Substitutions in a nanobody against the putative HNH nuclease YajD

The target is the putative HNH nuclease YajD from Macrococcus, possibly a single domain of it: MSFFIGVIRVALYNQCAKTMCRELVEKPHKYCEKHRKDTTEREYNKNRYKYSKEYLAFYNSAIWRKKRNKIKRRDNYQCQRCKCNGIITVGTVVDHIIPTKVNWDKRLDDDNLQLLCQSCHNVKTREDEKKYKI

The starting nanobody, numbered sequentially and not by an antibody scheme: EVQLVESGGGLVQPGGSLRLSCAASGRTDDIDAMGWFRQAPGQEREFVALIEWEEDDYDYSDSAKGRFTISRDNAKNTVYLQMNSLKPEDTGVYFCAANVGDEAPGGYWGQGTQVTVSS

The predicted pose of the binder on its target:
């Protein structure tokens, strides 16, 4: 009986995103139970909808990874909302201006993609929920 | 509430090496990303290298690839930039940057350390 069977299961798990935490969590969670906060839990609830089979396959795809890197370079690794306000902030999330839930066909359009910091992404996500009733 | 202090800048000849350090202090538990930007006089701040905690991703600008290596010392909350094969066009002020969770826009920046590559 081999302990390495558990290694195969890691492909279906995230490592907890808290600094120095090594807990594994089932996708789509980013944080283990110990490190979930209001922001993390809000993200988890939204991620339930996003983790339909189709959405998961896209966000794990090589084509999405290549596009994401292209957009990061285009945007000089800076949050575009902060930049419009004259603030230099490192961007880490490539955001769909029109969400994929609203218009799937625009998921790879460069003009529908922008680099944001997590704070602006969270704000934009909340705005999108109200605007598109999602 | 996070403070970033850079060190390791200096004057070096072309082809030389420098190692920059960025020590983070304060409320460092929720840092999501740390990295380096640089700025030459009269130019916009330019991306150099970034570590993203969530995906364990290391990103480099085209000019840094193959010459610079970003690394992290988890025990000391310190990020390093090893810069090899330095060129005069690498001259500038190097800023450490950090993003912390969903805190307010701007993130955290150090005051910068000067790197000068000159004969």
């Amino acid at each position: 009986m081999s302990f390495f069977i558990g290694v195969i299961r890691v492909a279906l798990y995230n490592q907890c995103a808290k600094t120095m935490c090594r807990e594994l969590v089932e996708k789509p969670h980013k944080y283990c139970e110990k490190h979930r906060k209001d922001t993390t839990e809000r993200e988890y609830n939204k991620n339930r909808y996003k983790y339909s089979k189709e959405y998961l396959a896209f966000y794990n795809s090589a084509i999405w990874r290549k596009k994401r890197n292209k957009i990061k370079r285009r945007d000089n690794y800076q949050c575009q909302r902060c930049k419009c306000n004259g603030i230099i902030t490192v961007g880490t999330v490539v955001d769909h201006i029109i969400p994929t839930k609203v218009n799937w066909d625009k998921r790879l359009d460069d003009d529908n993609l922008q680099l944001l910091c997590q704070s602006c992404h969270n704000v934009k996500t909340r705005e999108d929920e109200k605007k598109y009733k999602i | 509430e996070v403070q970033l202090v850079e060190s390791g800048g200096g004057l070096v000849q072309p082809g030389g090496s420098l190692r920059l350090s960025c020590a983070a202090s304060g409320r460092t538990d929720d840092i999501d990303a740390m990295g380096w930007f640089r700025q030459a006089p009269g130019q916009e701040r330019e991306f150099v290298a970034l570590i993203e905690w969530e995906e364990d991703d290391y990103d480099y600008s085209d000019s840094a690839k193959g010459r610079f290596t970003i690394s992290r010392d988890n025990a000391k909350n310190t990020v390093y930039l090893q810069m090899n094969s330095l060129k005069p066009e690498d001259t500038g002020v190097y800023f450490c940057a950090a993003n912390v969770g969903d805190e307010a826009p701007g993130g955290y920046w150090g005051q910068g350390t000067q790197v000068t590559v000159s004969s």

Every structure and outcome here reflects a computed picture of the interface, and none comes from a laboratory measurement.

1. Is the interaction with the target likely to be reinforced by D30I, D57S and N99V in the binder? No, it is likely to be severely undermined, and the variant cannot be placed reliably on the target. In the starting design, N99 in CDR3 lies against target V90 and hydrogen-bonds to its backbone, which a valine side chain cannot do. D30 in CDR1 has no stable contact, and D57 in CDR2 only grazes target R68. The change at 99 is a plausible cause, but it is not tested alone. The starting sequence remains the working design.

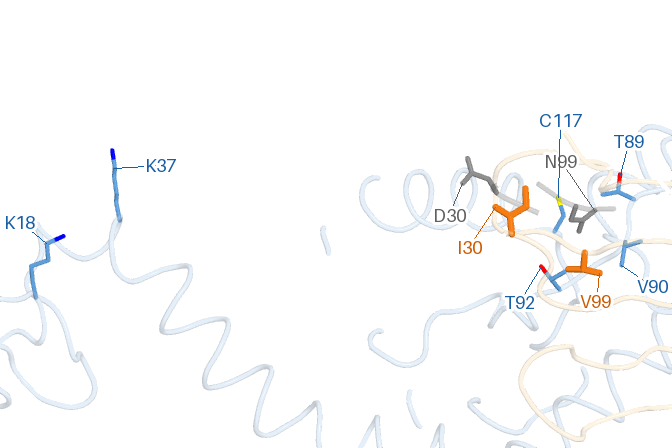
Binder substitutions N99V and D30I, with old side chains in gray, new ones in orange, and target residues including T89, V90 and T92 in blue. Here and below, any dashes link polar atoms that lie close in one sampled model; only those that persist from model to model count as bonds in the text.

2. If you tried D59Y in the binder, what outcome for binding would you anticipate? Essentially no change is predicted. This CDR2 aspartate forms a salt bridge with target K72 and rests against target Y77. Tyrosine hydrogen-bonds to K72 and packs against both, perhaps making up for the lost charge pairing. Elsewhere, binder R45 loses its backbone hydrogen bond to target N76, while binder K65 is no longer near the like charge of target R73. The substitution is not kept.

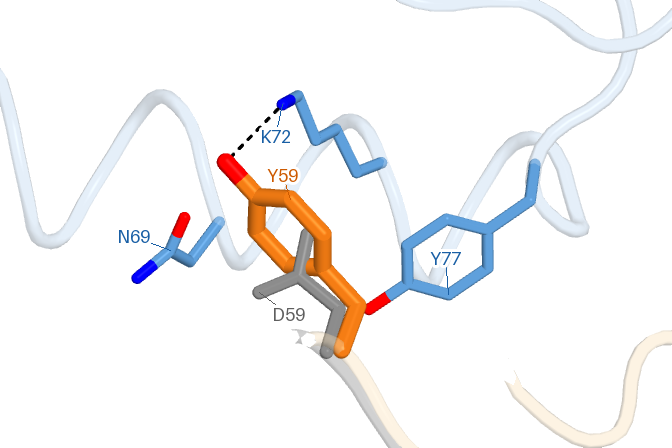
Binder D59Y with target N69, K72 and Y77.

3. What consequence do N99A, P105R and G106S have for binding? Predicted binding becomes much weaker, with no dependable bound arrangement. These CDR3 positions all engage the target in the working design: N99 bonds to the backbone of V90, P105 sits against C82, and the backbone of G106 bonds to T89. Replacing proline and glycine could also reshape the loop, though no single substitution can be blamed.

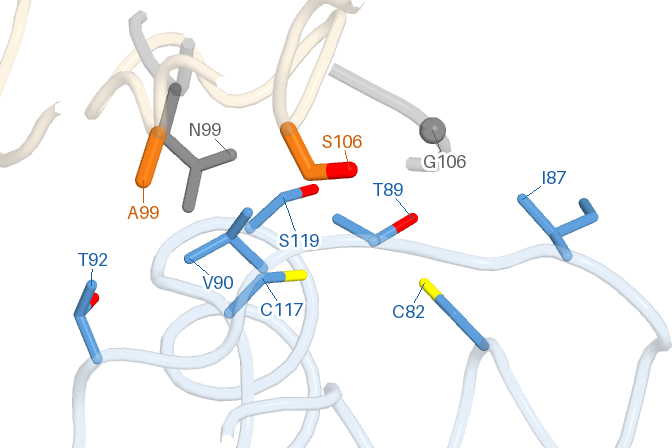
Binder N99A and G106S with target residues including C82, T89, V90 and T92.

4. Is E103G likely to reinforce the interaction? No, it is likely to undermine it. Binder position 103, in CDR3, only brushes target S119 as either glutamate or glycine. Nearby, binder P105 loses its packing against target C82, so the added flexibility may unsettle the loop in this sequence.

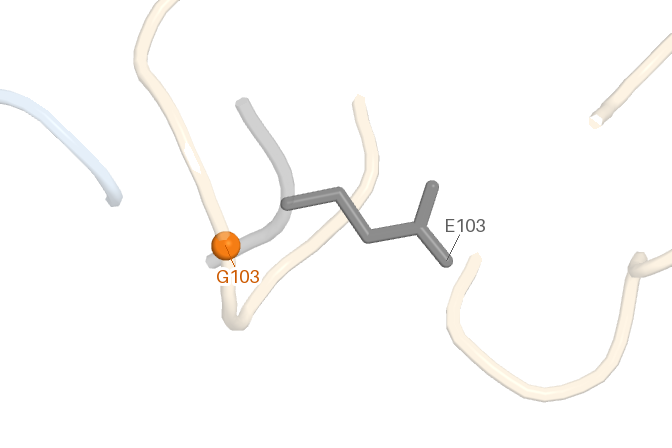
The E103G substitution in the binder.

5. What would you anticipate from G101T, D102Y and G107T together in CDR3? Predicted binding stays about the same, although the binder shifts on the target. The new T107 packs against target T89 and hydrogen-bonds to the backbone of target V90, while T101 and Y102 find no lasting partner. Hydrogen bonds from binder D102, N99 and G106 to target N122, V90 and T89, respectively, disappear, as does binder P105's contact with target C82. Gains and losses seem to cancel, and the working design is unchanged.

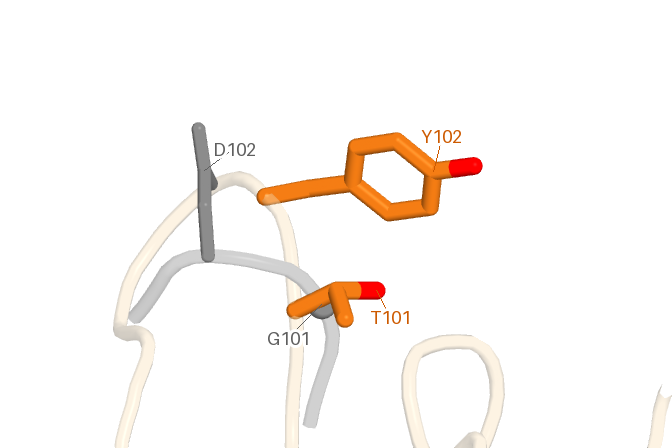
Binder D102Y and G101T, with the old binder superimposed on the new pose.

6. What do D32Y, E55L and N99A do to binding? Predicted binding becomes stronger, and this variant becomes the working design. In CDR1, where aspartate had no stable contact, Y32 hydrogen-bonds to target T92 and packs against target T92 and Q118. Position 55 in CDR2 stays uninvolved. A99 gives up the bond to target V90 and only skims V90 and T92, and binder P105 comes off target C82. The tyrosine's reach plausibly outweighs these losses, although the substitutions arrive together.

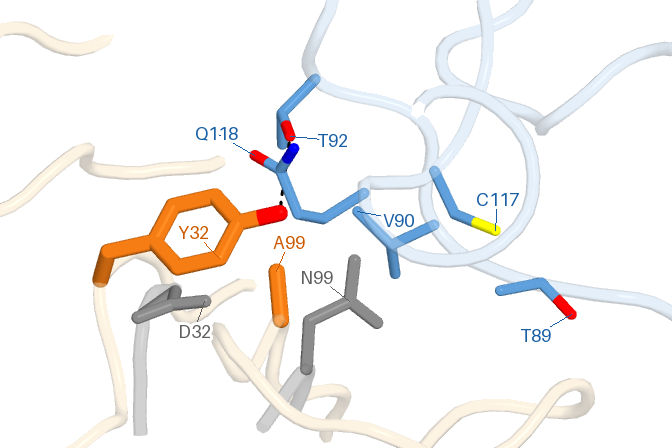
Binder N99A and D32Y with target residues including V90, T92 and Q118.

7. Is the interaction likely to be reinforced by Y32F? No, it is likely to be badly undermined, and no trustworthy pose emerges. Phenylalanine keeps the ring but lacks the hydroxyl that can hydrogen-bond to target T92. This suggests that the working design depends on the tyrosine's polar tip, and that aromatic packing alone is insufficient.

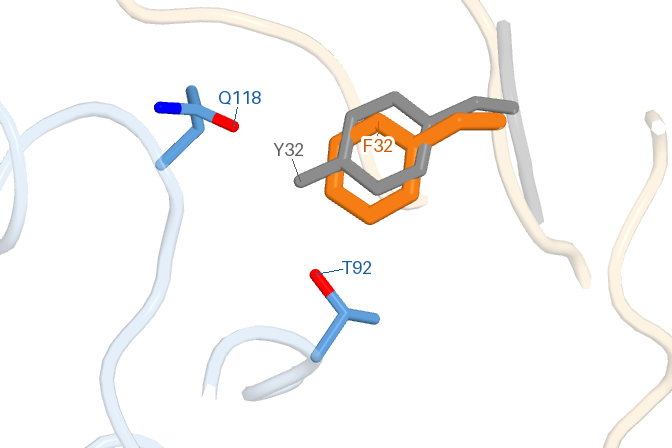
Binder Y32F with target T92 and Q118, the variant superimposed on the earlier design's pose.

8. If you tried E103G on the present working design, what would you anticipate? An improvement in predicted binding, and the substitution is carried forward. Glutamate lightly touches target T89, C117 and S119, while glycine retains only the faint contact with S119, so the contacts do not explain the gain. The same substitution was unfavorable in variant 4, so its effect appears to depend on the changes adopted in variant 6.

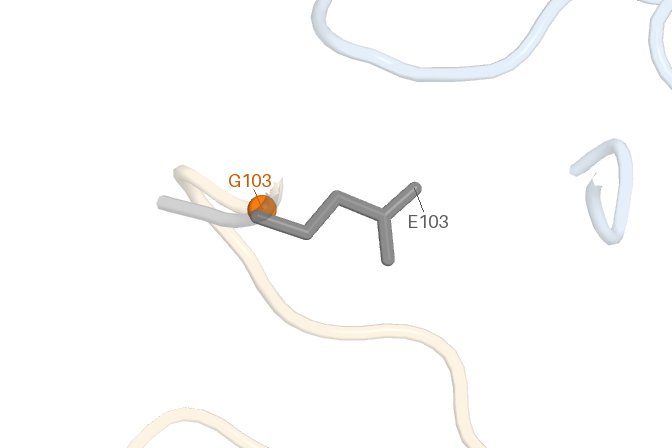
Binder E103G, with the old binder superimposed on the new pose.

9. What consequence does D59Y have now? Predicted binding becomes far weaker. In this working design, binder D59 forms a salt bridge with target R73 and both hydrogen-bonds to and packs against target Y77. Tyrosine bonds to target K72 and packs against K72 and Y77, as in variant 2. Binder L50 also loses its packing on target Y77, although binder Y32 gains packing on target Q118. The aspartate now has different partners and is probably harder to replace, and it stays.

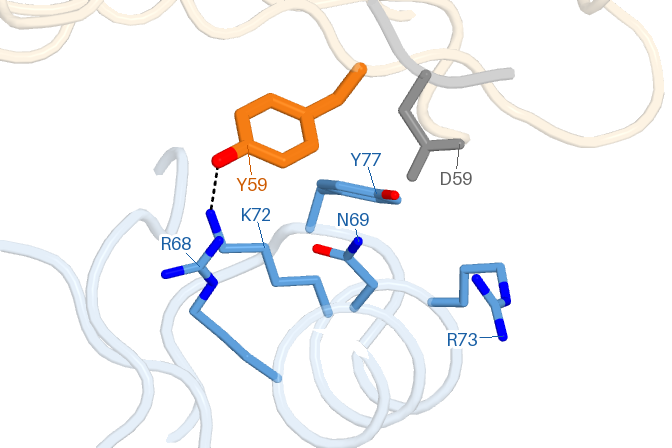
Binder D59Y with target residues including K72, R73 and Y77.

10. Is G101T alone likely to reinforce the interaction? Yes, it likely does, and it joins the working design. Threonine, like glycine, only grazes target Q118, but neighboring binder D102 gains a backbone hydrogen bond to that residue. A branched side chain restricts backbone motion, which may hold this part of CDR3 in a suitable shape. In variant 5, the same substitution came with others and in a different background.

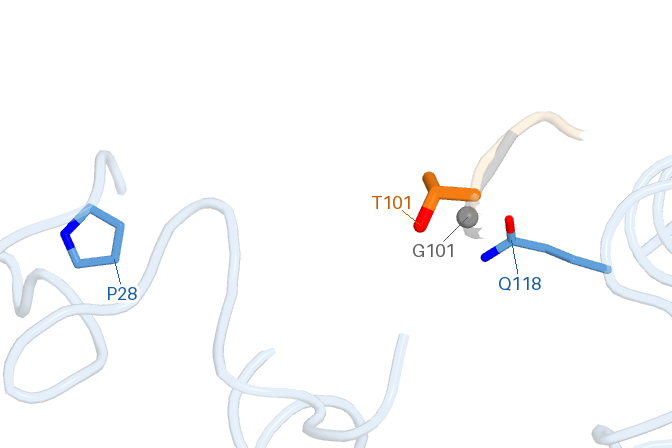
Binder G101T with target P28 and Q118.

11. What outcome would you expect from D57E, V100T and A104S? A decline in predicted binding. The longer E57 reaches target R68 to form a salt bridge, but in CDR3, positions 100 and 104 lose their light contacts with target Q118 and T89. Binder D102 loses its backbone bond to target Q118, and binder P105, which is back against target C82 in the working design, leaves it again. Disturbance of CDR3 seems to cost more than the salt bridge returns.

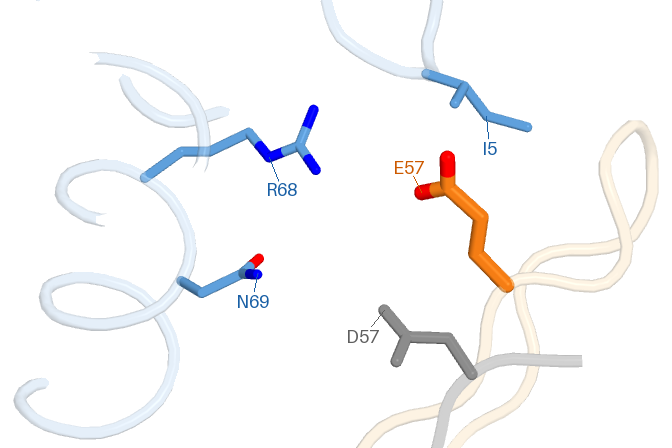
Binder D57E with target I5, R68 and N69.

12. How does E54S affect binding? Predicted binding is essentially unchanged. Neither glutamate nor serine at this CDR2 position holds a contact with the target, so the charge appears to matter little. The working design keeps E54.

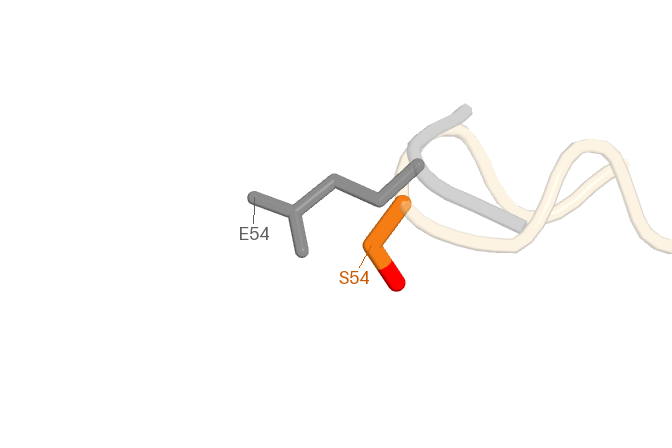
The E54S substitution in the binder.

13. Is the interaction likely to be reinforced by D57E on its own? No, it is likely left as is, and the substitution is not adopted. A glancing contact with target R68 again becomes a salt bridge, whose benefit may be offset by the cost of shedding water and ordering flexible side chains. This result points to V100T, A104S or both as the probable source of the decline in variant 11.

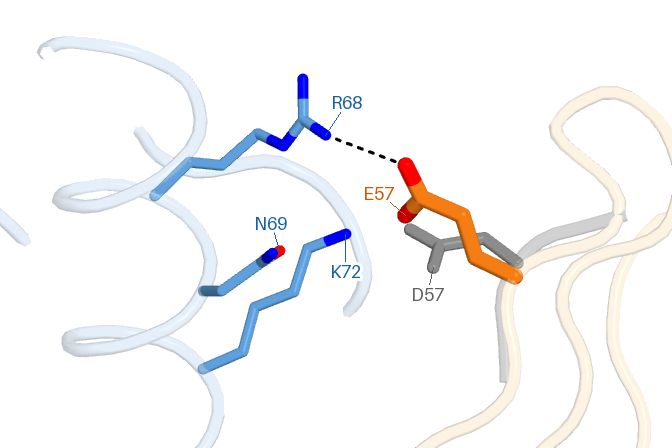
Binder D57E with target R68, N69 and K72.

14. If you tried G106A, what would you anticipate? A steep decline in predicted binding, with no reliable placement on the target. The backbone of this CDR3 glycine hydrogen-bonds to target T89. Even a methyl group may crowd that approach or disfavor the backbone shape it requires. This fits variant 3, where serine at the same position accompanied a similar collapse.

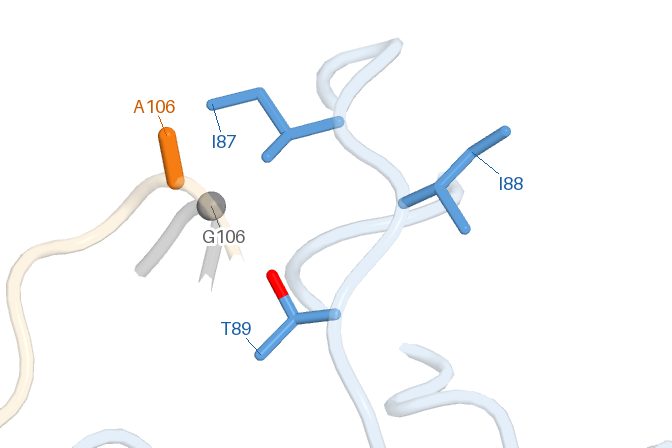
Binder G106A with target I87, I88 and T89.

15. What consequence does Y58I have for binding? Practically none is predicted. Although it is next to binder D59 in CDR2, position 58 has no persistent target contact as either tyrosine or isoleucine, which probably explains the tolerance. Y58 stays.

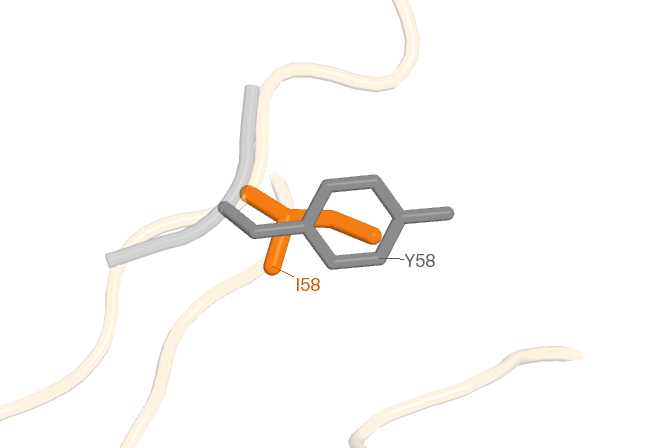
The Y58I substitution in the binder.

16. Is A33G likely to reinforce the interaction? No, it is likely to undermine it. This CDR1 alanine just reaches target T92, and glycine loses that contact. So faint a contact hardly explains the result, but glycine may also loosen the backbone that positions binder Y32. A33 is retained.

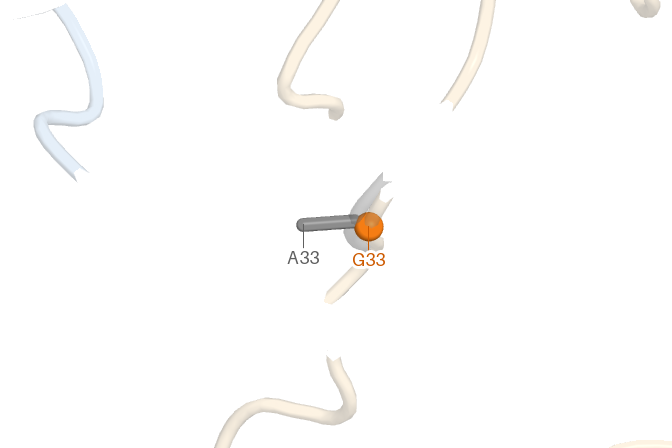
Binder A33G, with the old binder superimposed on the new pose.

The best design overall is variant 10, which carries D32Y, E55L, N99A, G101T and E103G. Its interface is modelled with confidence, and its predicted binding is far better than that of the starting nanobody.

Its sequence is: EVQLVESGGGLVQPGGSLRLSCAASGRTDDIYAMGWFRQAPGQEREFVALIEWELDDYDYSDSAKGRFTISRDNAKNTVYLQMNSLKPEDTGVYFCAAAVTDGAPGGYWGQGTQVTVSS

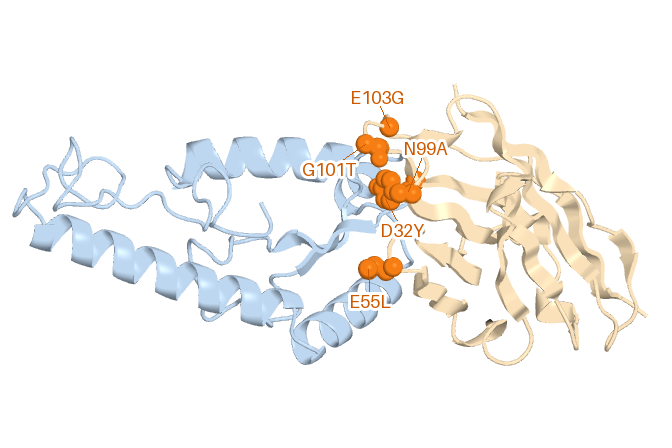
The whole final complex, with the target in pale blue, the binder in pale orange, and side chains that differ from the start as orange spheres.

What does this target want from a binder? The predictions favor aromatic and hydrophobic cover for target Y77, I88 and V90, supplied by framework F37, F47 and W109 together with L50 in CDR2. Framework R45 adds backbone hydrogen bonds to target N76 and Q78. Acidic side chains meet the target's basic residues, with binder E44, E52 and D59 pairing with K83, K72 and R73, respectively. Of these binder positions only 59 is varied, so the others' importance is inferred from the modelled structure.

Among the tested positions, the predictions favor tyrosine at 32 for its hydrogen bond to target T92, alanine beside it at 33, aspartate at 59, and glycine at 106 against target T89. With Y32, L55 and A99 in place, they also favor glycine at 103 and then threonine at 101, probably through the shape of CDR3. They disfavor removing the hydroxyl at 32, adding a side chain at 106, putting tyrosine at 59 once the aspartate pairs with target R73, and combining V100T with A104S. The changes tried at 54 and 58, and an extra salt bridge from 57 to target R68, offer no predicted gain.